A nanobody against ribosomal protein uS10, edit by edit

A methionine on a helix, its greasy side chain within easy reach of a binder, is the landmark of this site on small ribosomal subunit protein uS10. Around it lie aliphatic residues, an aspartate and the edge of a strand. Every structure and binding effect described here is computed, and none is measured.

The target is: MSNQRIRIRLKSFDHRLIDQSSQEIVETAKRTGAQVCGPIPMPTRIERFNVLTSPHVNKDARDQYEIRTYKRLIDIVQPTDKTVDALMKLDLAAGVDVQIALG

The starting nanobody, numbered sequentially along its chain, is: QVQLQESGGGLVQPGGSLRLSCAASGSSFYIFPLGWYRQAPGKQREQVATIRSDGSTNYADSVKGRFTISRDNAKNTVYLQMNSLKPEDTAVYYCNADYLGDRLKRKSSWGQGTQVTVSS

Folding the sequences together gives this model.
């Protein structure tokens, strides 16, 4: 008999939020008796931009900015109906994108 | 998003048998109880049978002993074996499943329905 599993991908610009949300998901799944693999950090996406600081261009006066997208993967193995009910009651932070992954 | 596809409907004589199939496809997901429902012309849709992930089943009184719901988790498919069919079983049969979606929210999916007609 095949067991279902739930694969969750999290993304956020804020590493504190994603770690907090990951911990909530993992703790909830474990408390209801499911097995959990992860949270596994996925490669962080880094996008860098150069912005000129003045209308009179000075190539040594450029500002560099970056945006980091943190990613986590959680596998919940052998979830029960209680596991899923508890996960649905979580109040997940708005700054964390949470997707059910193909797999 | 979970997509449901019913098959196996048709025309059958009273006392005959049909086996309906409902295949679920789509994203990786947890599926709540799967169910078969039916709607005869001029009547409200009614639950026929449900099966939970643990294998427990529930049947409408009008079909107990004649219909059997089962599931194949490896194929993500639910079956409804219909035996000893009566003209009163004539209806469009729908498959329904709830599933866990993005942001950990419960979502619902219905198939398009398959016609079962029991007549001489």
């Amino acid at each position: 008999m095949s067991n279902q599993r739930i694969r969750i991908r999290l993304k956020s610009f804020d590493h504190r939020l994603i770690d907090q949300s990951s911990q909530e998901i993992v703790e909830t799944a474990k408390r209801t008796g499911a097995q959990v693999c992860g949270p596994i950090p996925m490669p962080t996406r880094i996008e860098r931009f150069n912005v000129l600081t003045s209308p009179h261009v000075n190539k040594d006066a450029r500002d560099q900015y970056e945006i980091r997208t943190y990613k986590r993967l959680i596998d919940i193995v052998q979830p029960t109906d209680k596991t899923v009910d508890a996960l649905m009651k979580l109040d997940l932070a708005a700054g964390v994108d949470v997707q059910i992954a193909l797999g | 998003q979970v997509q449901l596809q019913e098959s196996g409907g048709g025309l059958v004589q009273p006392g005959g048998s049909l086996r309906l199939s409902c295949a679920a496809s789509g994203s990786s997901f947890y599926i709540f109880p799967l169910g078969w429902y039916r709607q005869a012309p001029g009547k409200q849709r009614e639950q026929v049978a449900t099966i939970r992930s643990d294998g427990s089943t529930n049947y409408a009184d009008s079909v107990k002993g004649r219909f059997t719901i089962s599931r194949d988790n490896a194929k993500n498919t639910v079956y409804l074996q219909m035996n000893s069919l009566k003209p009163e079983d004539t209806a469009v049969y729908y498959c329904n499943a709830d599933y866990l979606g993005d942001r950990l929210k419960r979502k619902s999916s219905w198939g398009q329905g398959t016609q079962v007609t029991v007549s001489s």

The methionine is target M88, initially touched by binder F32 in CDR1 and by L100 and R106 in CDR3. Binder R103 runs along target V98, while binder L104 nestles among aliphatic side chains nearby. Each round edits the current lead, at first this starting nanobody, and is judged against it.

If G101I/L104Y is made in CDR3, the binder is predicted to bind far worse. Binder G101 only grazes target I100, but L104 fits among target I8, I25, L87, L92 and V98. The variant has no reliable pose. Tyrosine may be too bulky and polar for that pocket, though isoleucine could also strain the loop.

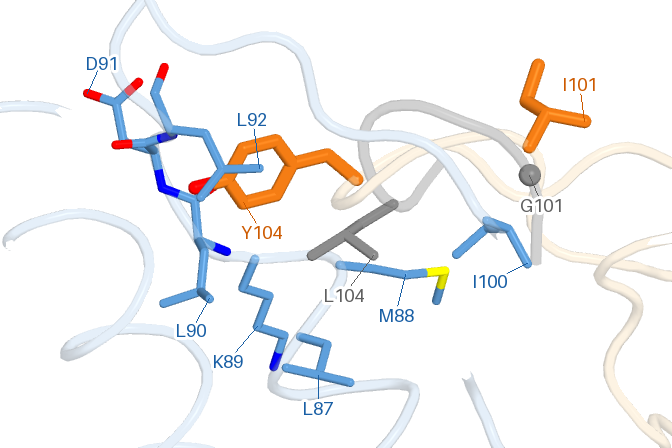
L104Y and G101I laid onto the earlier pose near target L87, M88, L92 and I100, with old side chains gray, new ones orange and target residues blue. In every panel, a dashed line is a polar contact in that particular model; the text follows the consensus of the predictions, so the two can differ.

Once P33S/N58D is adopted, the modelled binding is tighter, and this becomes the current lead. Neither position, in CDR1 and CDR2 respectively, holds a steady contact before or after. Binder Y30 gains target R5 and framework N73 gains target S2, so the effect may be indirect.

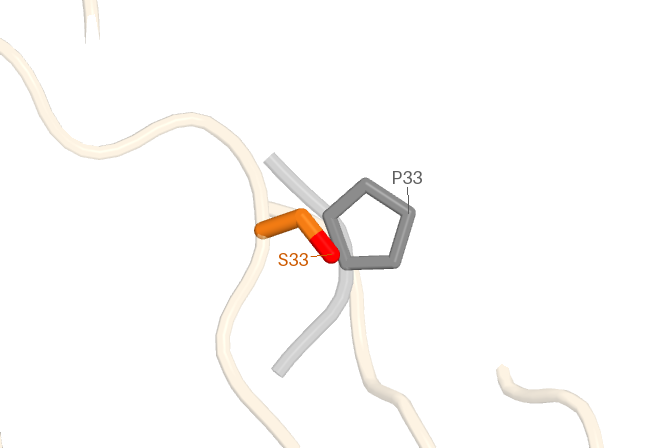
P33S, with no target residue close enough to draw.

The predicted verdict on S53Y/R106P is steady binding, so the lead stays. In the current lead, CDR2's S53 has no lasting contact; tyrosine lies against target P79 and T80 and hydrogen-bonds to the backbone of both and of D81. Proline keeps the arginine's contact with target M88, and binder F32 picks up M88 too. The extra contacts bring no net gain.

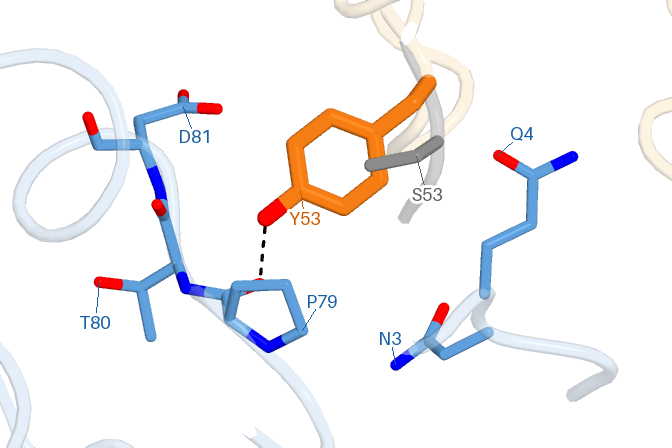
S53Y beside target P79, T80 and D81.

With R52V/R103K, computed affinity decreases. Valine gives up the salt bridge from CDR2's R52 to target D81. Lysine keeps the main-chain pairing with target V98 but loses R103's hydrogen bonds to the backbone of target L92, A93 and V96. Either loss could matter.

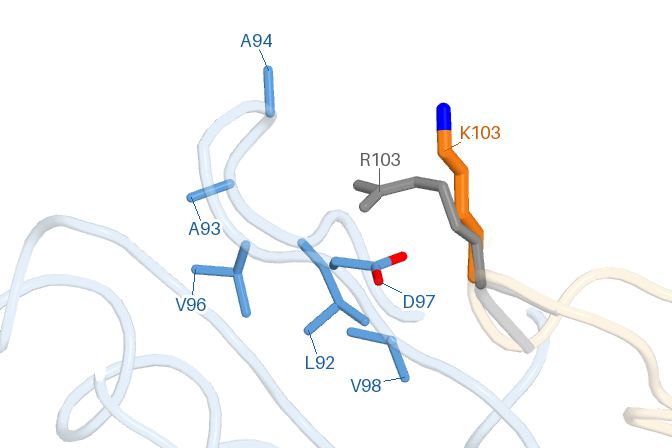
R103K beside target L92, A93, V96 and V98.

R52G/L104Y is expected to lower affinity sharply. No credible pose emerges. Glycine cannot bridge to target D81, and tyrosine again replaces the leucine in the aliphatic pocket. Two large drops now share L104Y, which casts suspicion on it without isolating it.

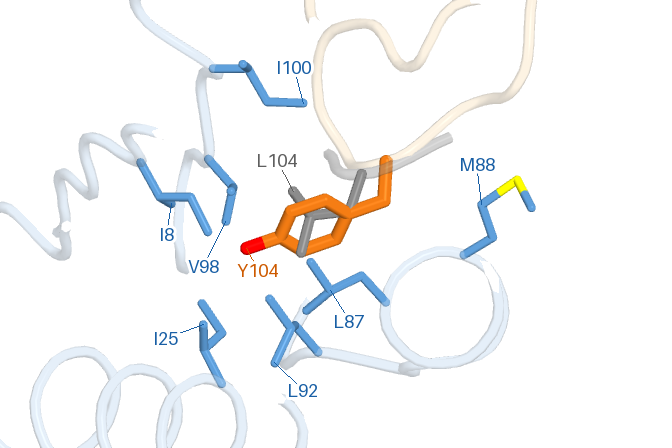
L104Y among target I8, I25, L87, L92 and V98.

Next to the current lead, the R106L variant is predicted to bind worse. Leucine touches target M88 just as arginine does, while binder N73 loses target S2. A greasy side chain would seem to suit methionine, and these contacts do not really explain the drop.

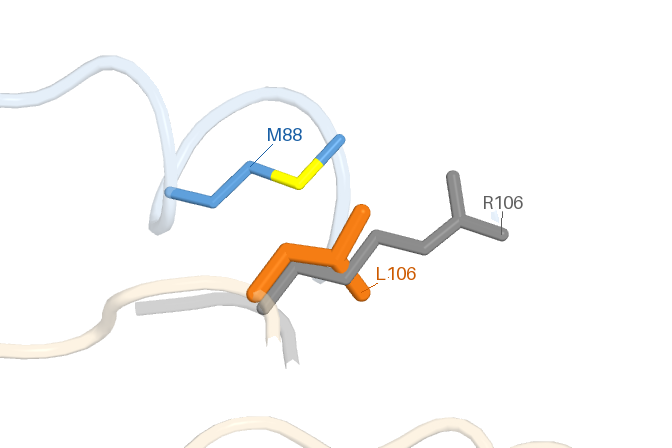
R106L against target M88.

If Y30K/D102L is made, predicted binding is far worse. Binder Y30 spreads over target Q4, R5, I6, P79 and V84, and binder D102 rests on target Q99; the variant finds no dependable pose. Lysine is plausibly a poor substitute for that broad ring, but the two edits cannot be separated.

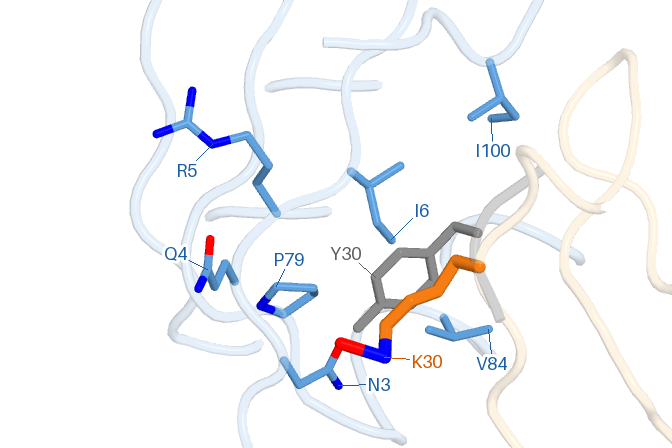
Y30K near target Q4, R5, I6, P79 and V84.

Once R103Q/L104V is in place, the binder is modelled to hold the target more loosely. Glutamine still bonds to the backbone of target V96 and V98, but not L92 or A93. Valine keeps only target L87 from the leucine's pocket, suggesting it is too short to fill the space.

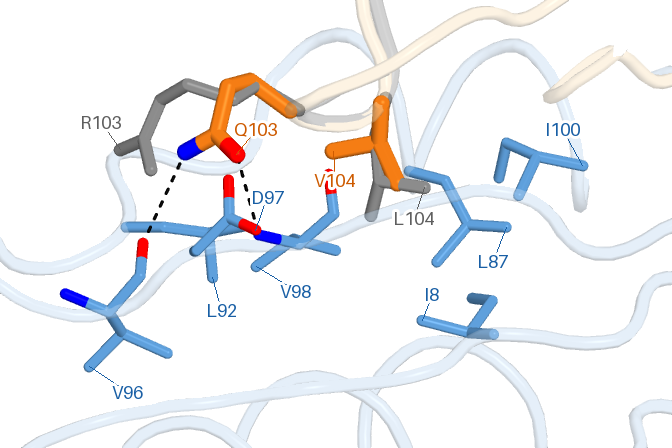
L104V and R103Q near target I8, L87, L92, V96 and V98.

For R103K alone, the computed verdict is weaker binding. The main-chain pairing with target V98 survives, but the bonds to target L92, A93 and V96 go, as does binder N73's contact with target S2. The charge is unchanged, so arginine's advantage over lysine probably lies in its flat head, which can donate to several carbonyls at once.

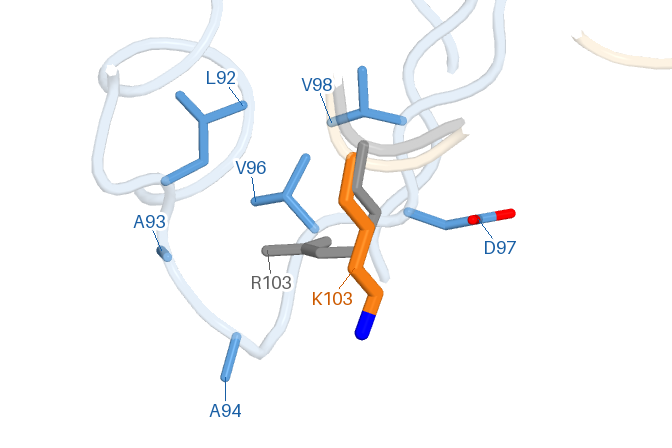
R103K alongside target L92, A93, V96 and V98.

The R52F variant's predicted affinity falls. Arginine lies against target D81 and pairs with its charge, whereas phenylalanine makes no steady contact. With this edit isolated, the lost salt bridge is the likely cause.

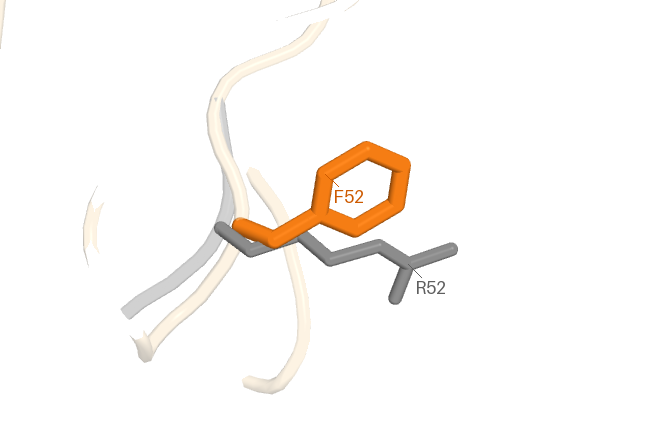
R52F, with the old binder laid onto the new pose and no target residue near enough to draw.

L100T/R103N is expected to reduce affinity greatly. Binder L100 covers target I6, M88 and I100, and R103 ties down the target backbone from L92 to V98. No trustworthy pose remains with both shortened. Threonine may cover the greasy patch poorly, but the pair leaves that open.

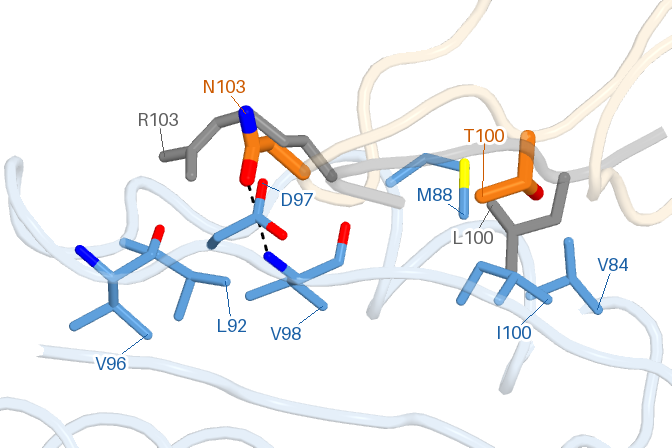
R103N and L100T near target V84, M88, L92, V96, V98 and I100.

Against the current lead, S53L/D102S is predicted to bind better, and it takes over. Leucine reaches target D81, where serine had no steady contact. Binder S102 only brushes target V98 and Q99, where aspartate leaned on Q99, and binder F32 gains target M88. Added packing or the removed charge could be responsible.

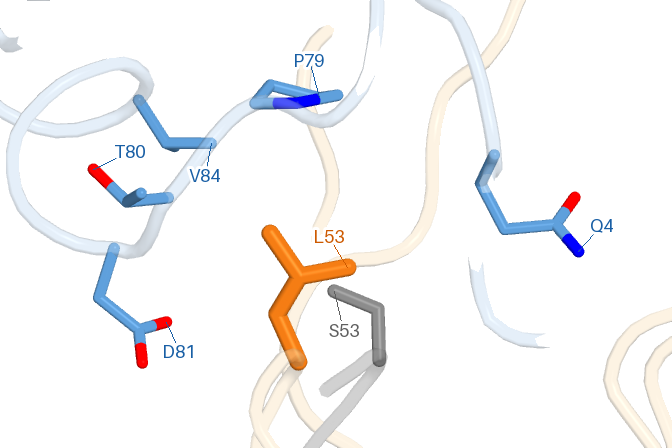
S53L beside target P79, T80 and D81.

If L34D is made in CDR1, predicted binding improves, and this edit is carried forward too. Neither leucine nor aspartate steadily touches the target, though binder N73 gains target N3. The contacts offer little explanation, and since this side chain usually points into a nanobody's core, an aspartate here deserves caution.

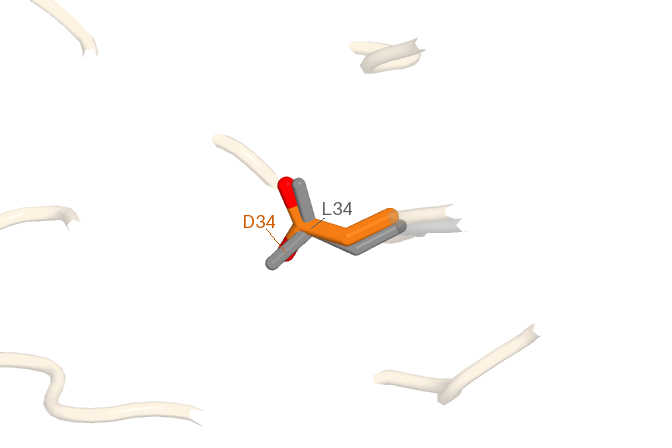
L34D, with no target residue within drawing range.

Once S27M/L53Y is introduced, the modelled grip loosens. CDR1 position 27 hardly reaches target L102 with either side chain. Binder L53 now rests on target T80; tyrosine adds P79 and D81, with a backbone hydrogen bond to the latter, but binder F32 loses target M88. The ring may shift the binder, though the methionine could also contribute.

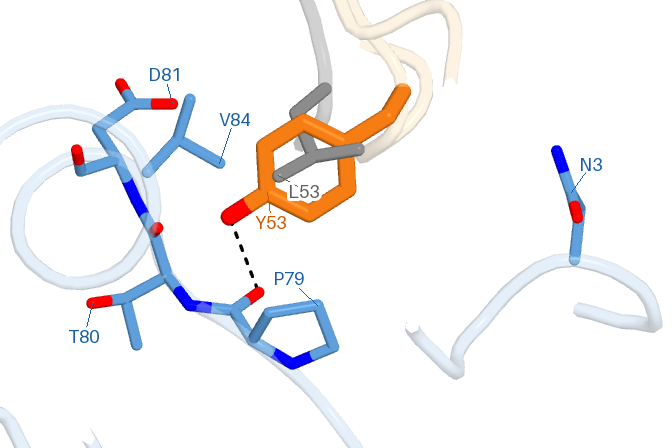
L53Y beside target P79, T80 and D81.

On S33R/G101A, the predicted verdict is little change, and the lead stays. Binder position 33 remains out of steady contact, and alanine skims target I100 as glycine does. Binder L100 slips off target L87 at no evident net cost.

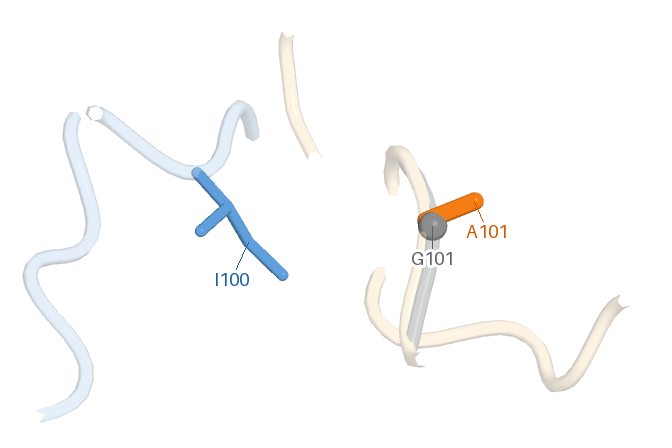
G101A next to target I100.

With S33K/R103N, computed affinity is maintained, and the lead again stays. Lysine makes no steady contact. Asparagine bonds only to target V98, giving up L92, A93 and V96, while binder L100 trades target V84 for I100. So arginine's extra bonds can be spared in this setting, perhaps because asparagine adds its own bond to the V98 backbone, which K103 lacks.

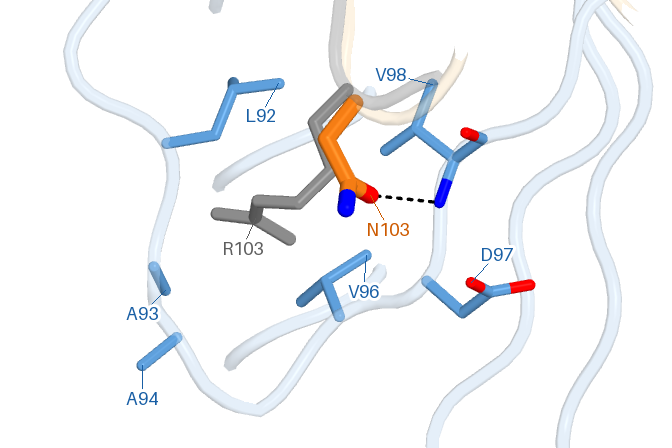
R103N near target L92, A93, V96 and V98.

G101A alone is expected to leave affinity intact, and it is not kept. Alanine, like glycine, only grazes target I100, and binder L100 again loses target L87. There seems to be room for a methyl group but little to gain from it.

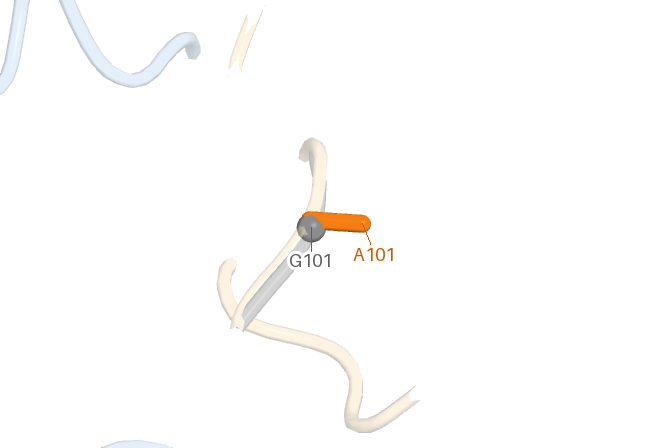
G101A, with no target residue drawn nearby.

The best design overall carries P33S/L34D/S53L/N58D/D102S. It has a confidently modelled interface and is predicted to bind far better than the start.

Its sequence is: QVQLQESGGGLVQPGGSLRLSCAASGSSFYIFSDGWYRQAPGKQREQVATIRLDGSTDYADSVKGRFTISRDNAKNTVYLQMNSLKPEDTAVYYCNADYLGSRLKRKSSWGQGTQVTVSS

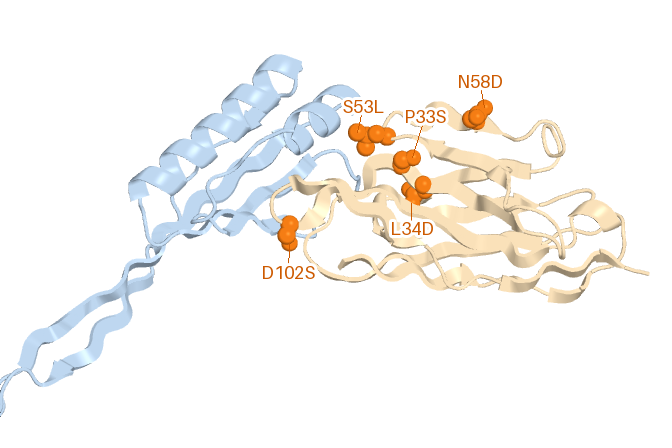
The whole final complex, target pale blue and binder pale orange, with the changed side chains as orange spheres.

The predictions favor a binder that covers this target's greasy surface and follows its exposed backbone. Leucine at binder 104 fills the pocket of target I8, I25, L87, L92, V98 and I100, while binder F32, L100 and R106 gather around target M88. Binder Y30 lays its ring over target N3, I6 and I100. Binder 103 pairs with the main chain of target V98, and arginine is the best-supported choice there, although asparagine is tolerated alongside S33K. Target D81 calls for the positive charge of binder R52. Nearby, binder L53 rests on target T80, while across the site binder S102 hydrogen-bonds to target Q99; these two are favored as a pair.

The predictions argue against R52F, R103K and R106L individually. They also disfavor resizing binder L104 or putting polar replacements at Y30 and L100, though that evidence comes only from paired edits. Extra contacts alone, as tyrosine at binder 53 shows, do not assure stronger predicted binding.